Engineer: What is the starting design, and how does it sit on the target?
The target is an XRE family transcriptional regulator from Conexibacter, possibly just one domain of it: MGTRTLDRRRLDSPHRNPLLERFGLAARRLREERGLTRDAVGVASGLSPVYIGNIERGEVNPTLLTQTRLATGLGIPLDALVAAAFGDDERDR
The starting binder is a nanobody, numbered sequentially rather than by an antibody scheme: QVQLQESGGGLVQAGGSLRLSCAASGNIFLLNVMGWYRQAPGKEREFVAAIWWNGVTVYADSVKGRFTISRDNAKNTVYLQMNSLKPEDTAVYYCASFAGRYWGQGTQVTVSS

Analyst: The structures and binding effects here are all model predictions, not experimental findings. The binder's CDR2 lies against the target's helices, with Trp52 packing on Leu36, Ala44 and Gly73 and hydrogen bonding to the backbone of Thr72 and Gly73. Nearby, Val56 meets the target's Val43, and Val58 its Ala40.

In CDR3, Phe98 rests on the target's Arg34, Leu36 and Gly75, and its backbone bonds to Arg34. The binder's Ala99 forms a backbone-to-backbone hydrogen bond with Gly75. In CDR1, Leu30 touches the target's Pro77 and Val33 its Gly75. From the framework, Tyr37 bonds to the target's Arg34 backbone and Phe47 covers its Gly35.

Engineer: Each mutant is compared with the parent, the best design so far. What do Val56Ile, Thr57Ser and Arg101Leu do together?

Analyst: Predicted affinity is higher, and this becomes the parent. Arg101 has no stable contact, whereas Leu101 lies against the target's Glu33 and Arg34. Leucine can cover the hydrocarbon stems of those side chains without bringing a positive charge near Arg34. Ile56 shifts from the target's Val43 to Ala44, and Ser57 grazes Val43. The binder's Tyr37 and Val58 also gain packing, on Arg34 and Val43 respectively. No single mutation can be given the credit.

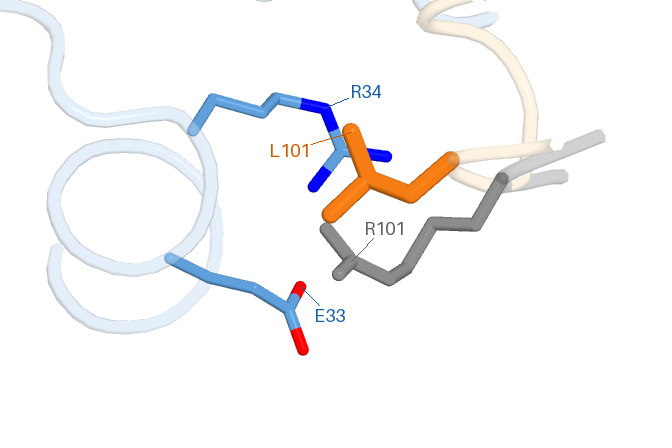
Arg101Leu beside the target's Glu33 and Arg34, with the old side chain gray, the new one orange and target residues blue. In every panel, a dashed line is a polar contact in that particular model; the description keeps to bonds found in a majority of the models.

Engineer: What about Ala99Arg?

Analyst: It is predicted to weaken binding sharply, so the parent stays. Ala99 lightly touches the target's Arg34, Gly75, Ile76 and Pro77, while the mutant has no reliable placement. A long, charged side chain may not fit so close to that loop.

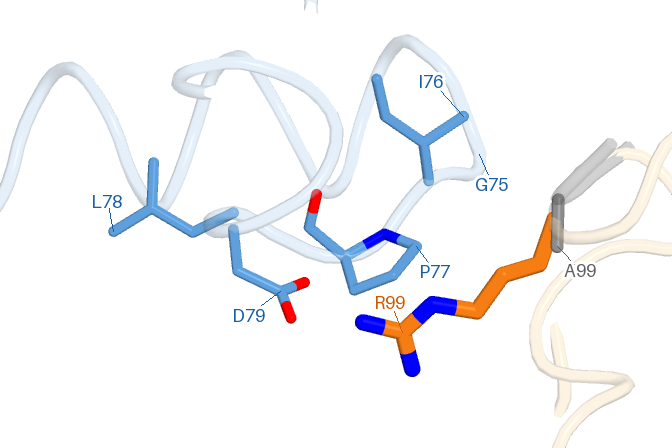
Ala99Arg laid onto the parent's pose, near target residues Gly75 to Asp79.

Engineer: And Phe98Pro?

Analyst: Predicted affinity is far lower, and the mutant is dropped. Phe98 packs on the target's Arg34, Leu36 and Gly75, but with proline no convincing complex emerges. Proline has no amide hydrogen and restricts the chain, so it may disrupt the stretch of backbone that bonds to Arg34.

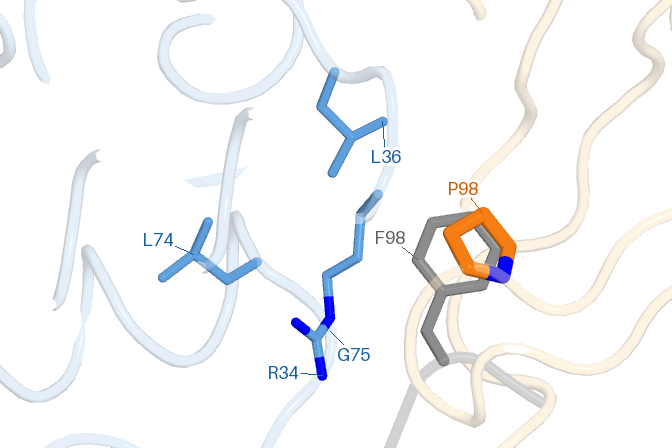
Phe98Pro with the target's Arg34, Leu36, Leu74 and Gly75.

Engineer: How does Phe98Leu fare?

Analyst: It is expected to help, and is carried forward. Leu98 keeps the backbone hydrogen bond to the target's Arg34 but loses the ring's packing, so the contacts don't explain the gain. Perhaps a smaller hydrophobic side chain settles in more easily.

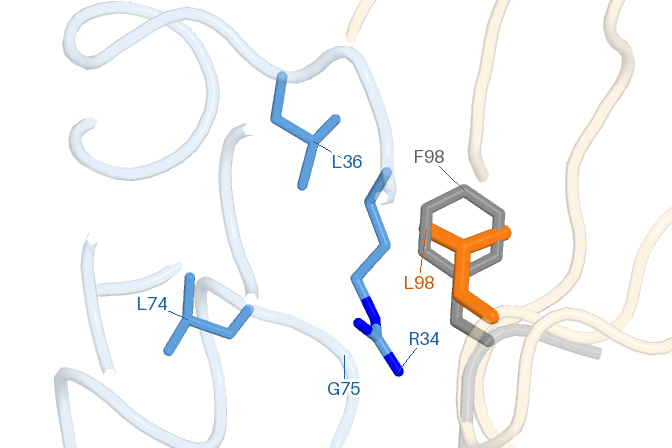
Phe98Leu with the target's Arg34, Leu36, Leu74 and Gly75.

Engineer: What happens with Trp53Pro?

Analyst: It is predicted to destabilize the complex, and is not kept. Trp53 only brushes the target's Thr72, and Pro53 has no lasting contact. That small loss may matter in this parent, or proline may alter the loop beside the binder's Trp52.

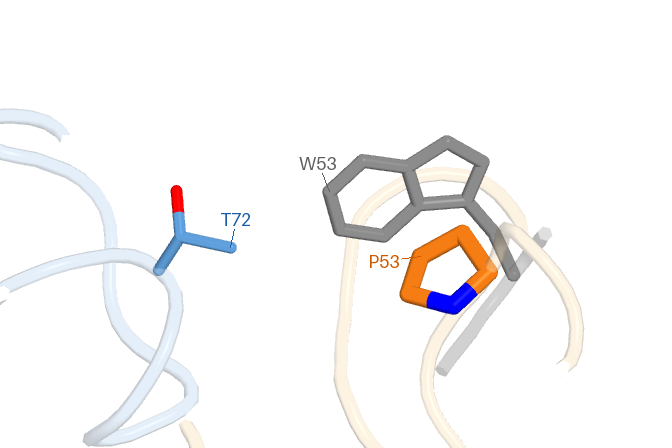
Trp53Pro near the target's Thr72.

Engineer: What does Ala99Leu do?

Analyst: It is expected to hurt badly, leaving the parent unchanged. In this parent, the Ala99 backbone bonds to the target's Arg34, but the leucine mutant cannot be placed with confidence. Since both leucine and arginine fare poorly here, bulk seems a likelier cause than charge.

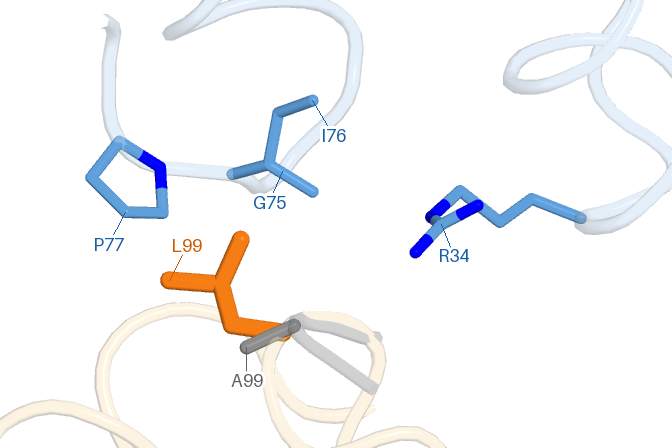
Ala99Leu laid onto the parent's pose, with the target's Arg34, Gly75, Ile76 and Pro77.

Engineer: Suppose Ile56Glu, Ser57Asp and Leu98Phe come together.

Analyst: Predicted affinity falls steeply, and they are discarded. The mutant has no dependable pose. Ile56 and Ser57 face the target's nonpolar Ala44 and Val43, where two carboxylates would probably lose water without finding partners. Phe98 also reverses an earlier gain, so the blame may be shared.

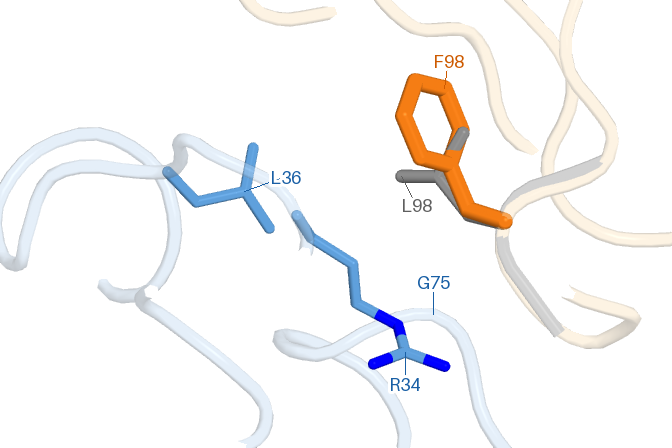
Leu98Phe laid onto the parent's pose, with the target's Arg34, Leu36 and Gly75.

Engineer: And Leu101His?

Analyst: This is predicted to weaken binding greatly, so leucine stays. Leu101 packs against the target's Glu33 and Arg34, while the histidine mutant finds no clear position. A rigid, polar ring may cover their hydrocarbon stems less well.

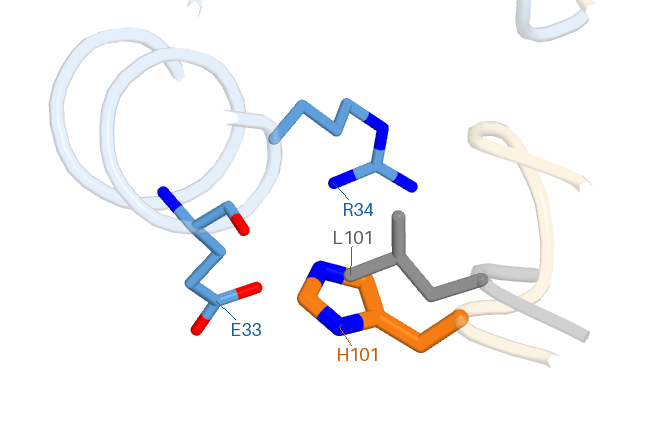
Leu101His beside the target's Glu33 and Arg34.

Engineer: What about Leu31Thr, in CDR1?

Analyst: Predicted affinity is much lower, and the parent stands. The mutant's placement is uncertain, yet Leu31 has no consistent contact with the target to lose. The contacts don't account for this result.

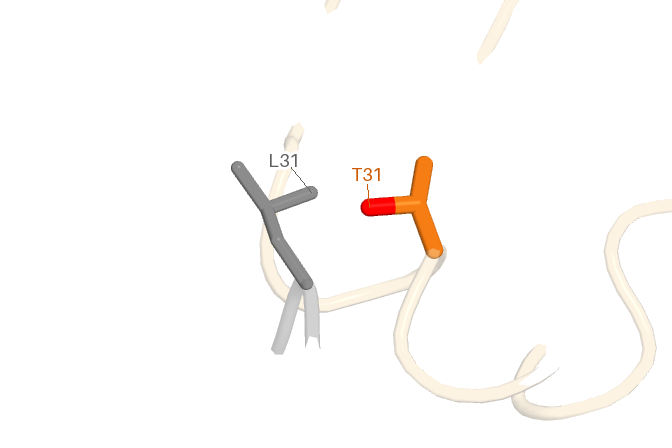
Leu31Thr, with no target residue close enough to be drawn.

Engineer: What comes of Trp52Tyr, Val58Thr, Leu98Gln and Leu101Ile?

Analyst: Together they are predicted to destabilize the complex severely, and none is kept. The mutant settles nowhere definite. In the parent, Trp52 covers the target's Ala44, Thr72 and Gly73 and bonds to the Thr72 backbone, a combination that tyrosine may not reproduce. Threonine puts a hydroxyl where Val58 meets the target's Ala40 and Val43. Glutamine makes position 98 polar, and isoleucine changes the shape lying against the target's Glu33 and Arg34. Any of these could be responsible.

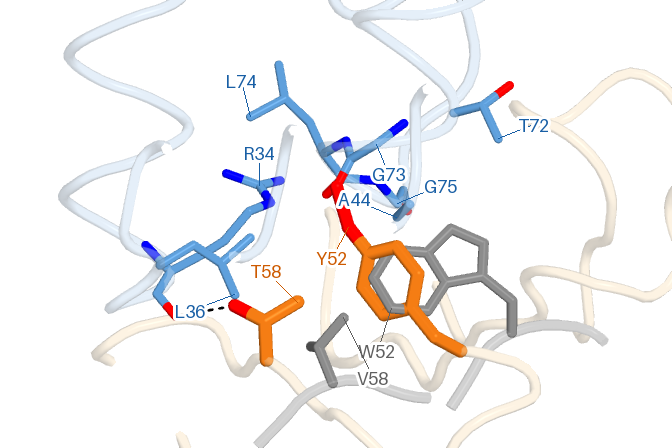
Trp52Tyr and Val58Thr with target residues including Leu36, Ala44, Thr72 and Gly73.

Engineer: How do Ile28Thr, Leu30Ser, Leu31Thr and Ala99Asn do as a set?

Analyst: They are predicted to strengthen binding, and all four enter the parent. The three CDR1 positions have no stable target contact before or after. Position 99 trades its backbone bond to the target's Arg34 for asparagine packing on Pro77. That may contribute, but it isn't tested alone. Leu31Thr is tolerated here, so its effect appears to depend on the accompanying mutations.

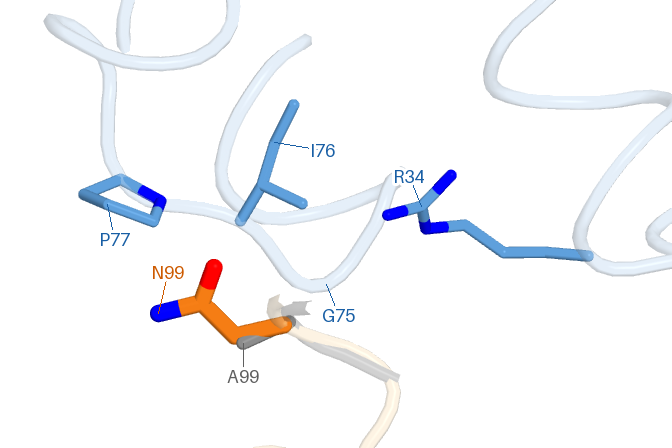
Ala99Asn with the target's Arg34, Gly75, Ile76 and Pro77.

Engineer: What is the effect of Val33Ala?

Analyst: It is predicted to stabilize the complex, and joins the parent. Val33 packs on the target's Gly75, which Ala33 only skims. Meanwhile, the binder's Leu98 gains packing on Gly75, and its Ile56 on the target's Val43. Trimming this side chain may let the neighboring loops sit closer.

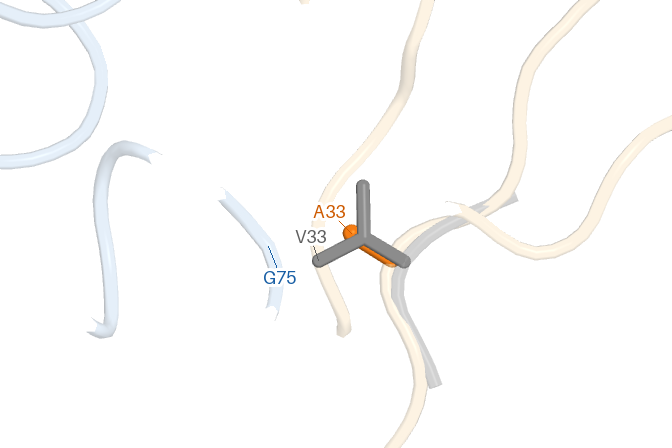
Val33Ala beside the target's Gly75.

Engineer: And Trp52Phe, Ile56Val, Leu98Phe and Asn99Ala together?

Analyst: Predicted affinity is far lower, so the parent is retained. No trustworthy pose remains. Phenylalanine lacks the ring nitrogen with which Trp52 can bond to the target's Thr72 backbone, and offers less surface to Ala44 and Gly73. The other three mutations restore starting residues where the parent packs on the target's Val43 and Gly75 and bonds to the Gly75 backbone. Losing the tryptophan is a plausible cause, though an unproven one.

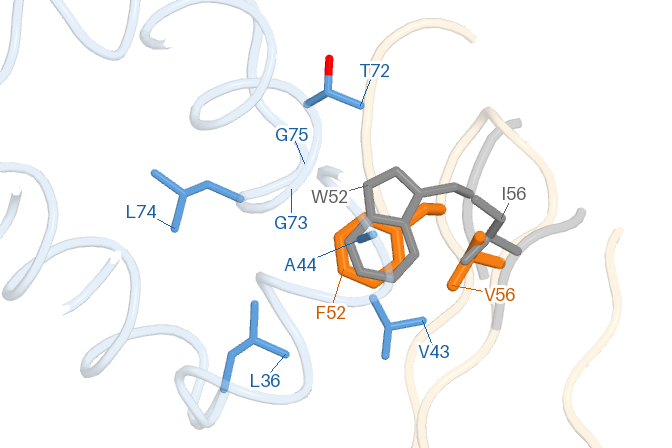
Trp52Phe and Ile56Val with target residues including Val43, Ala44, Thr72 and Gly73.

Engineer: What about Ala33Ser, Trp53Ser, Ile56Val and Ser57Thr?

Analyst: They are expected to hurt considerably, and are set aside. Ser33 packs on the target's Gly75, Val56 reaches both Val43 and Ala44, and Thr57 still grazes Val43. However, Ser53 loses tryptophan's packing on the target's Thr72, and the binder's Trp52 stops packing there too. Asn99 also loses the backbone bond it has to the target's Gly75 in the parent. Those losses may outweigh the new contacts.

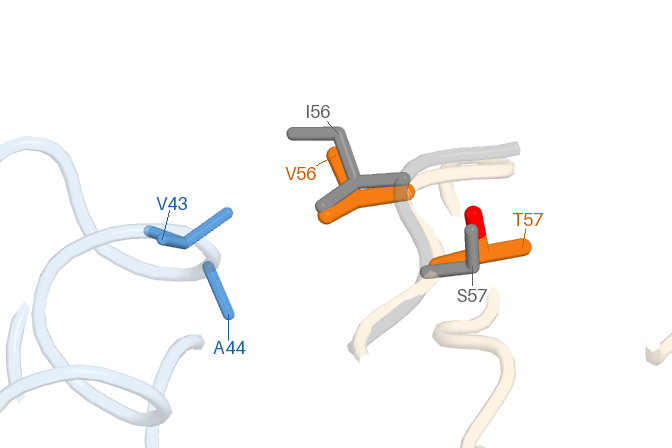
Ile56Val and Ser57Thr beside the target's Val43 and Ala44.

Engineer: How do Trp53Asn, Ile56Phe, Gly100Val and Leu101Lys fare?

Analyst: The set is predicted to weaken binding markedly, and the parent holds. The mutant's position is unresolved. Asparagine probably cannot match Trp53's packing on the target's Thr72, and phenylalanine may be too large where Ile56 meets Val43. Valine adds bulk where Gly100 skims the target's Arg34, and lysine brings a positive charge beside that same arginine. Their separate effects are unknown.

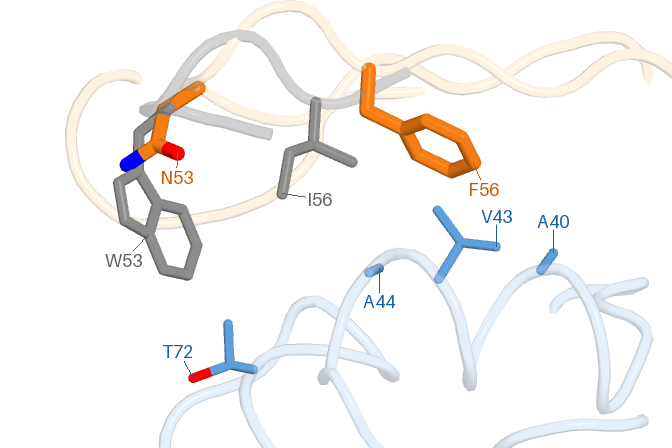
Ile56Phe and Trp53Asn with the target's Ala40, Val43, Ala44 and Thr72.

Engineer: What do Ile56Leu, Ser57Pro, Val58Leu and Gly100Ile do?

Analyst: Predicted affinity drops heavily, and all are left behind. The model cannot place this mutant reliably. Positions 56 and 58 stay hydrophobic, but leucine branches differently and may fit the target's Ala40 and Val43 poorly. Proline could distort the strand between them, while isoleucine at 100 could crowd the target's Arg34. Adding hydrophobic surface is apparently not enough.

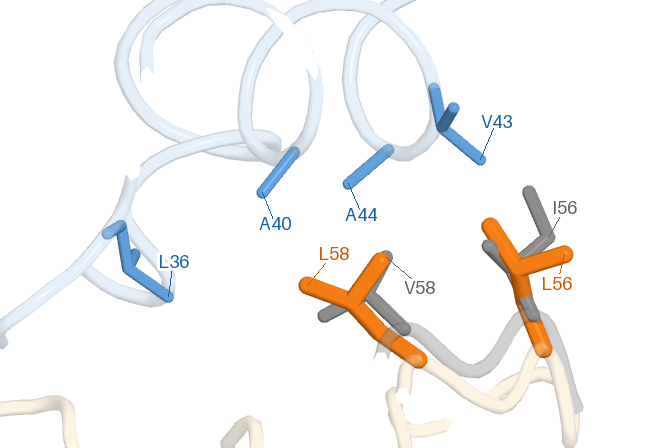
Val58Leu and Ile56Leu with the target's Leu36, Ala40, Val43 and Ala44.

Engineer: And Ala33Thr, Ile56Tyr and Val58Gln?

Analyst: These are predicted to destabilize the complex greatly, so nothing changes. Again there is no credible pose. Threonine restores a valine-sized branch near the target's Gly75. Tyrosine and glutamine put longer, more polar side chains where Ile56 and Val58 cover the target's Val43 and Ala40. Crowding at either site could contribute.

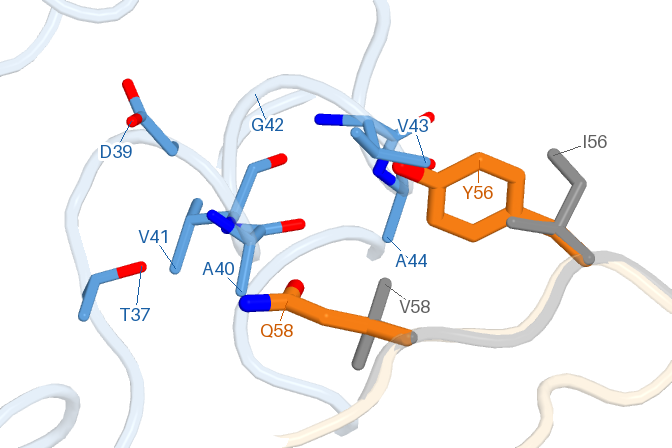
Val58Gln and Ile56Tyr laid onto the parent's pose, near target residues including Ala40, Val43 and Ala44.

Engineer: What happens with Asn32Gln, Trp53Pro, Ser57Thr and Asn99Ser?

Analyst: Predicted affinity is about the same, and the parent stays. Position 32 has no stable contact either way, and position 57 still grazes the target's Val43. Pro53 loses the packing on Thr72, while Ser99 keeps the backbone bond to the target's Gly75 and adds one to Arg34. Since Trp53Pro alone is unfavorable in an earlier parent, the new bond may offset it, though that isn't isolated.

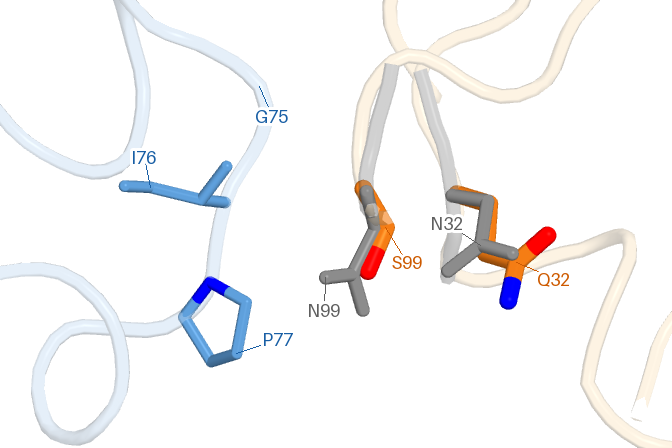
Asn99Ser and Asn32Gln with the target's Gly75, Ile76 and Pro77.

Engineer: What about Ser57Met, Asn99Phe, Gly100Pro and Leu101Val?

Analyst: They are expected to hurt badly, and are not adopted. The mutant has no well-defined placement. Phenylalanine brings bulk to where Asn99 bonds to the target's Gly75, echoing arginine and leucine at that position. Proline may stiffen the CDR3 turn, valine may fall short of the target's Glu33 and Arg34, and methionine enlarges a residue that only brushes Val43. The cause can't be narrowed to one.

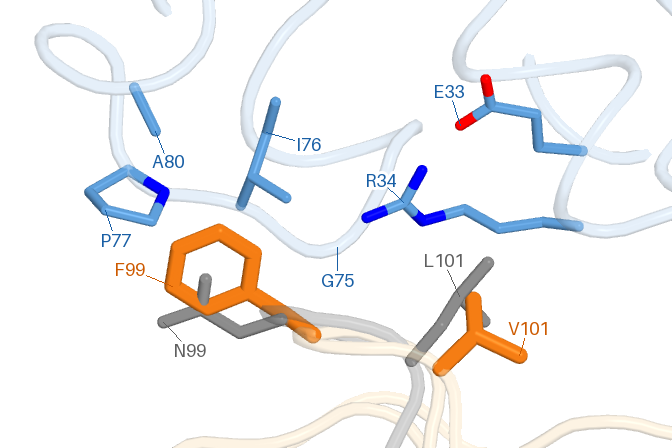
Asn99Phe and Leu101Val with target residues including Glu33, Arg34, Gly75 and Pro77.

Engineer: Which design is best overall?

Analyst: It is the parent reached with Val33Ala, which also carries Ile28Thr, Leu30Ser, Leu31Thr, Val56Ile, Thr57Ser, Phe98Leu, Ala99Asn and Arg101Leu. Its predicted affinity is far higher than the starting design's, and its modelled interface is confident.
Its sequence is: QVQLQESGGGLVQAGGSLRLSCAASGNTFSTNAMGWYRQAPGKEREFVAAIWWNGISVYADSVKGRFTISRDNAKNTVYLQMNSLKPEDTAVYYCASLNGLYWGQGTQVTVSS

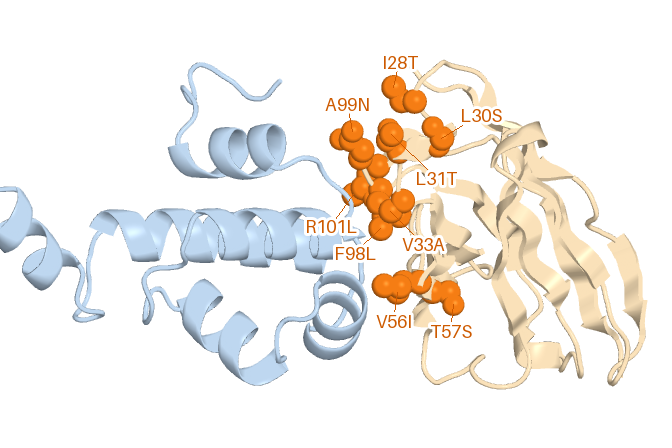
The whole final complex, with the target pale blue, the binder pale orange and the side chains that differ from the start as orange spheres.

Engineer: So what does this target want from a binder?

Analyst: The predictions favor close nonpolar packing, backed by hydrogen bonds to the target's backbone at Arg34, Thr72 and Gly75. In CDR2, they favor Trp52 over the target's Ala44, Thr72 and Gly73, with Trp53 beside it, and compact, branched Ile56 and Val58 against Ala40 and Val43. That evidence comes mostly from combined mutations. Framework Tyr37 and Phe47, never varied, cover the target's Arg34 to Leu36.

In CDR3, they favor Leu98 near the target's Arg34 and Gly75, a small residue such as asparagine or serine at 99, and Leu101 against Glu33 and Arg34. In CDR1, alanine at 33 is preferred to valine.

They disfavor proline at 98, bulk at 99 and histidine at 101. Less certainly, they argue against replacing Trp52 or Gly100, and against charged or oversized side chains facing the target's Ala40, Val43 and Ala44.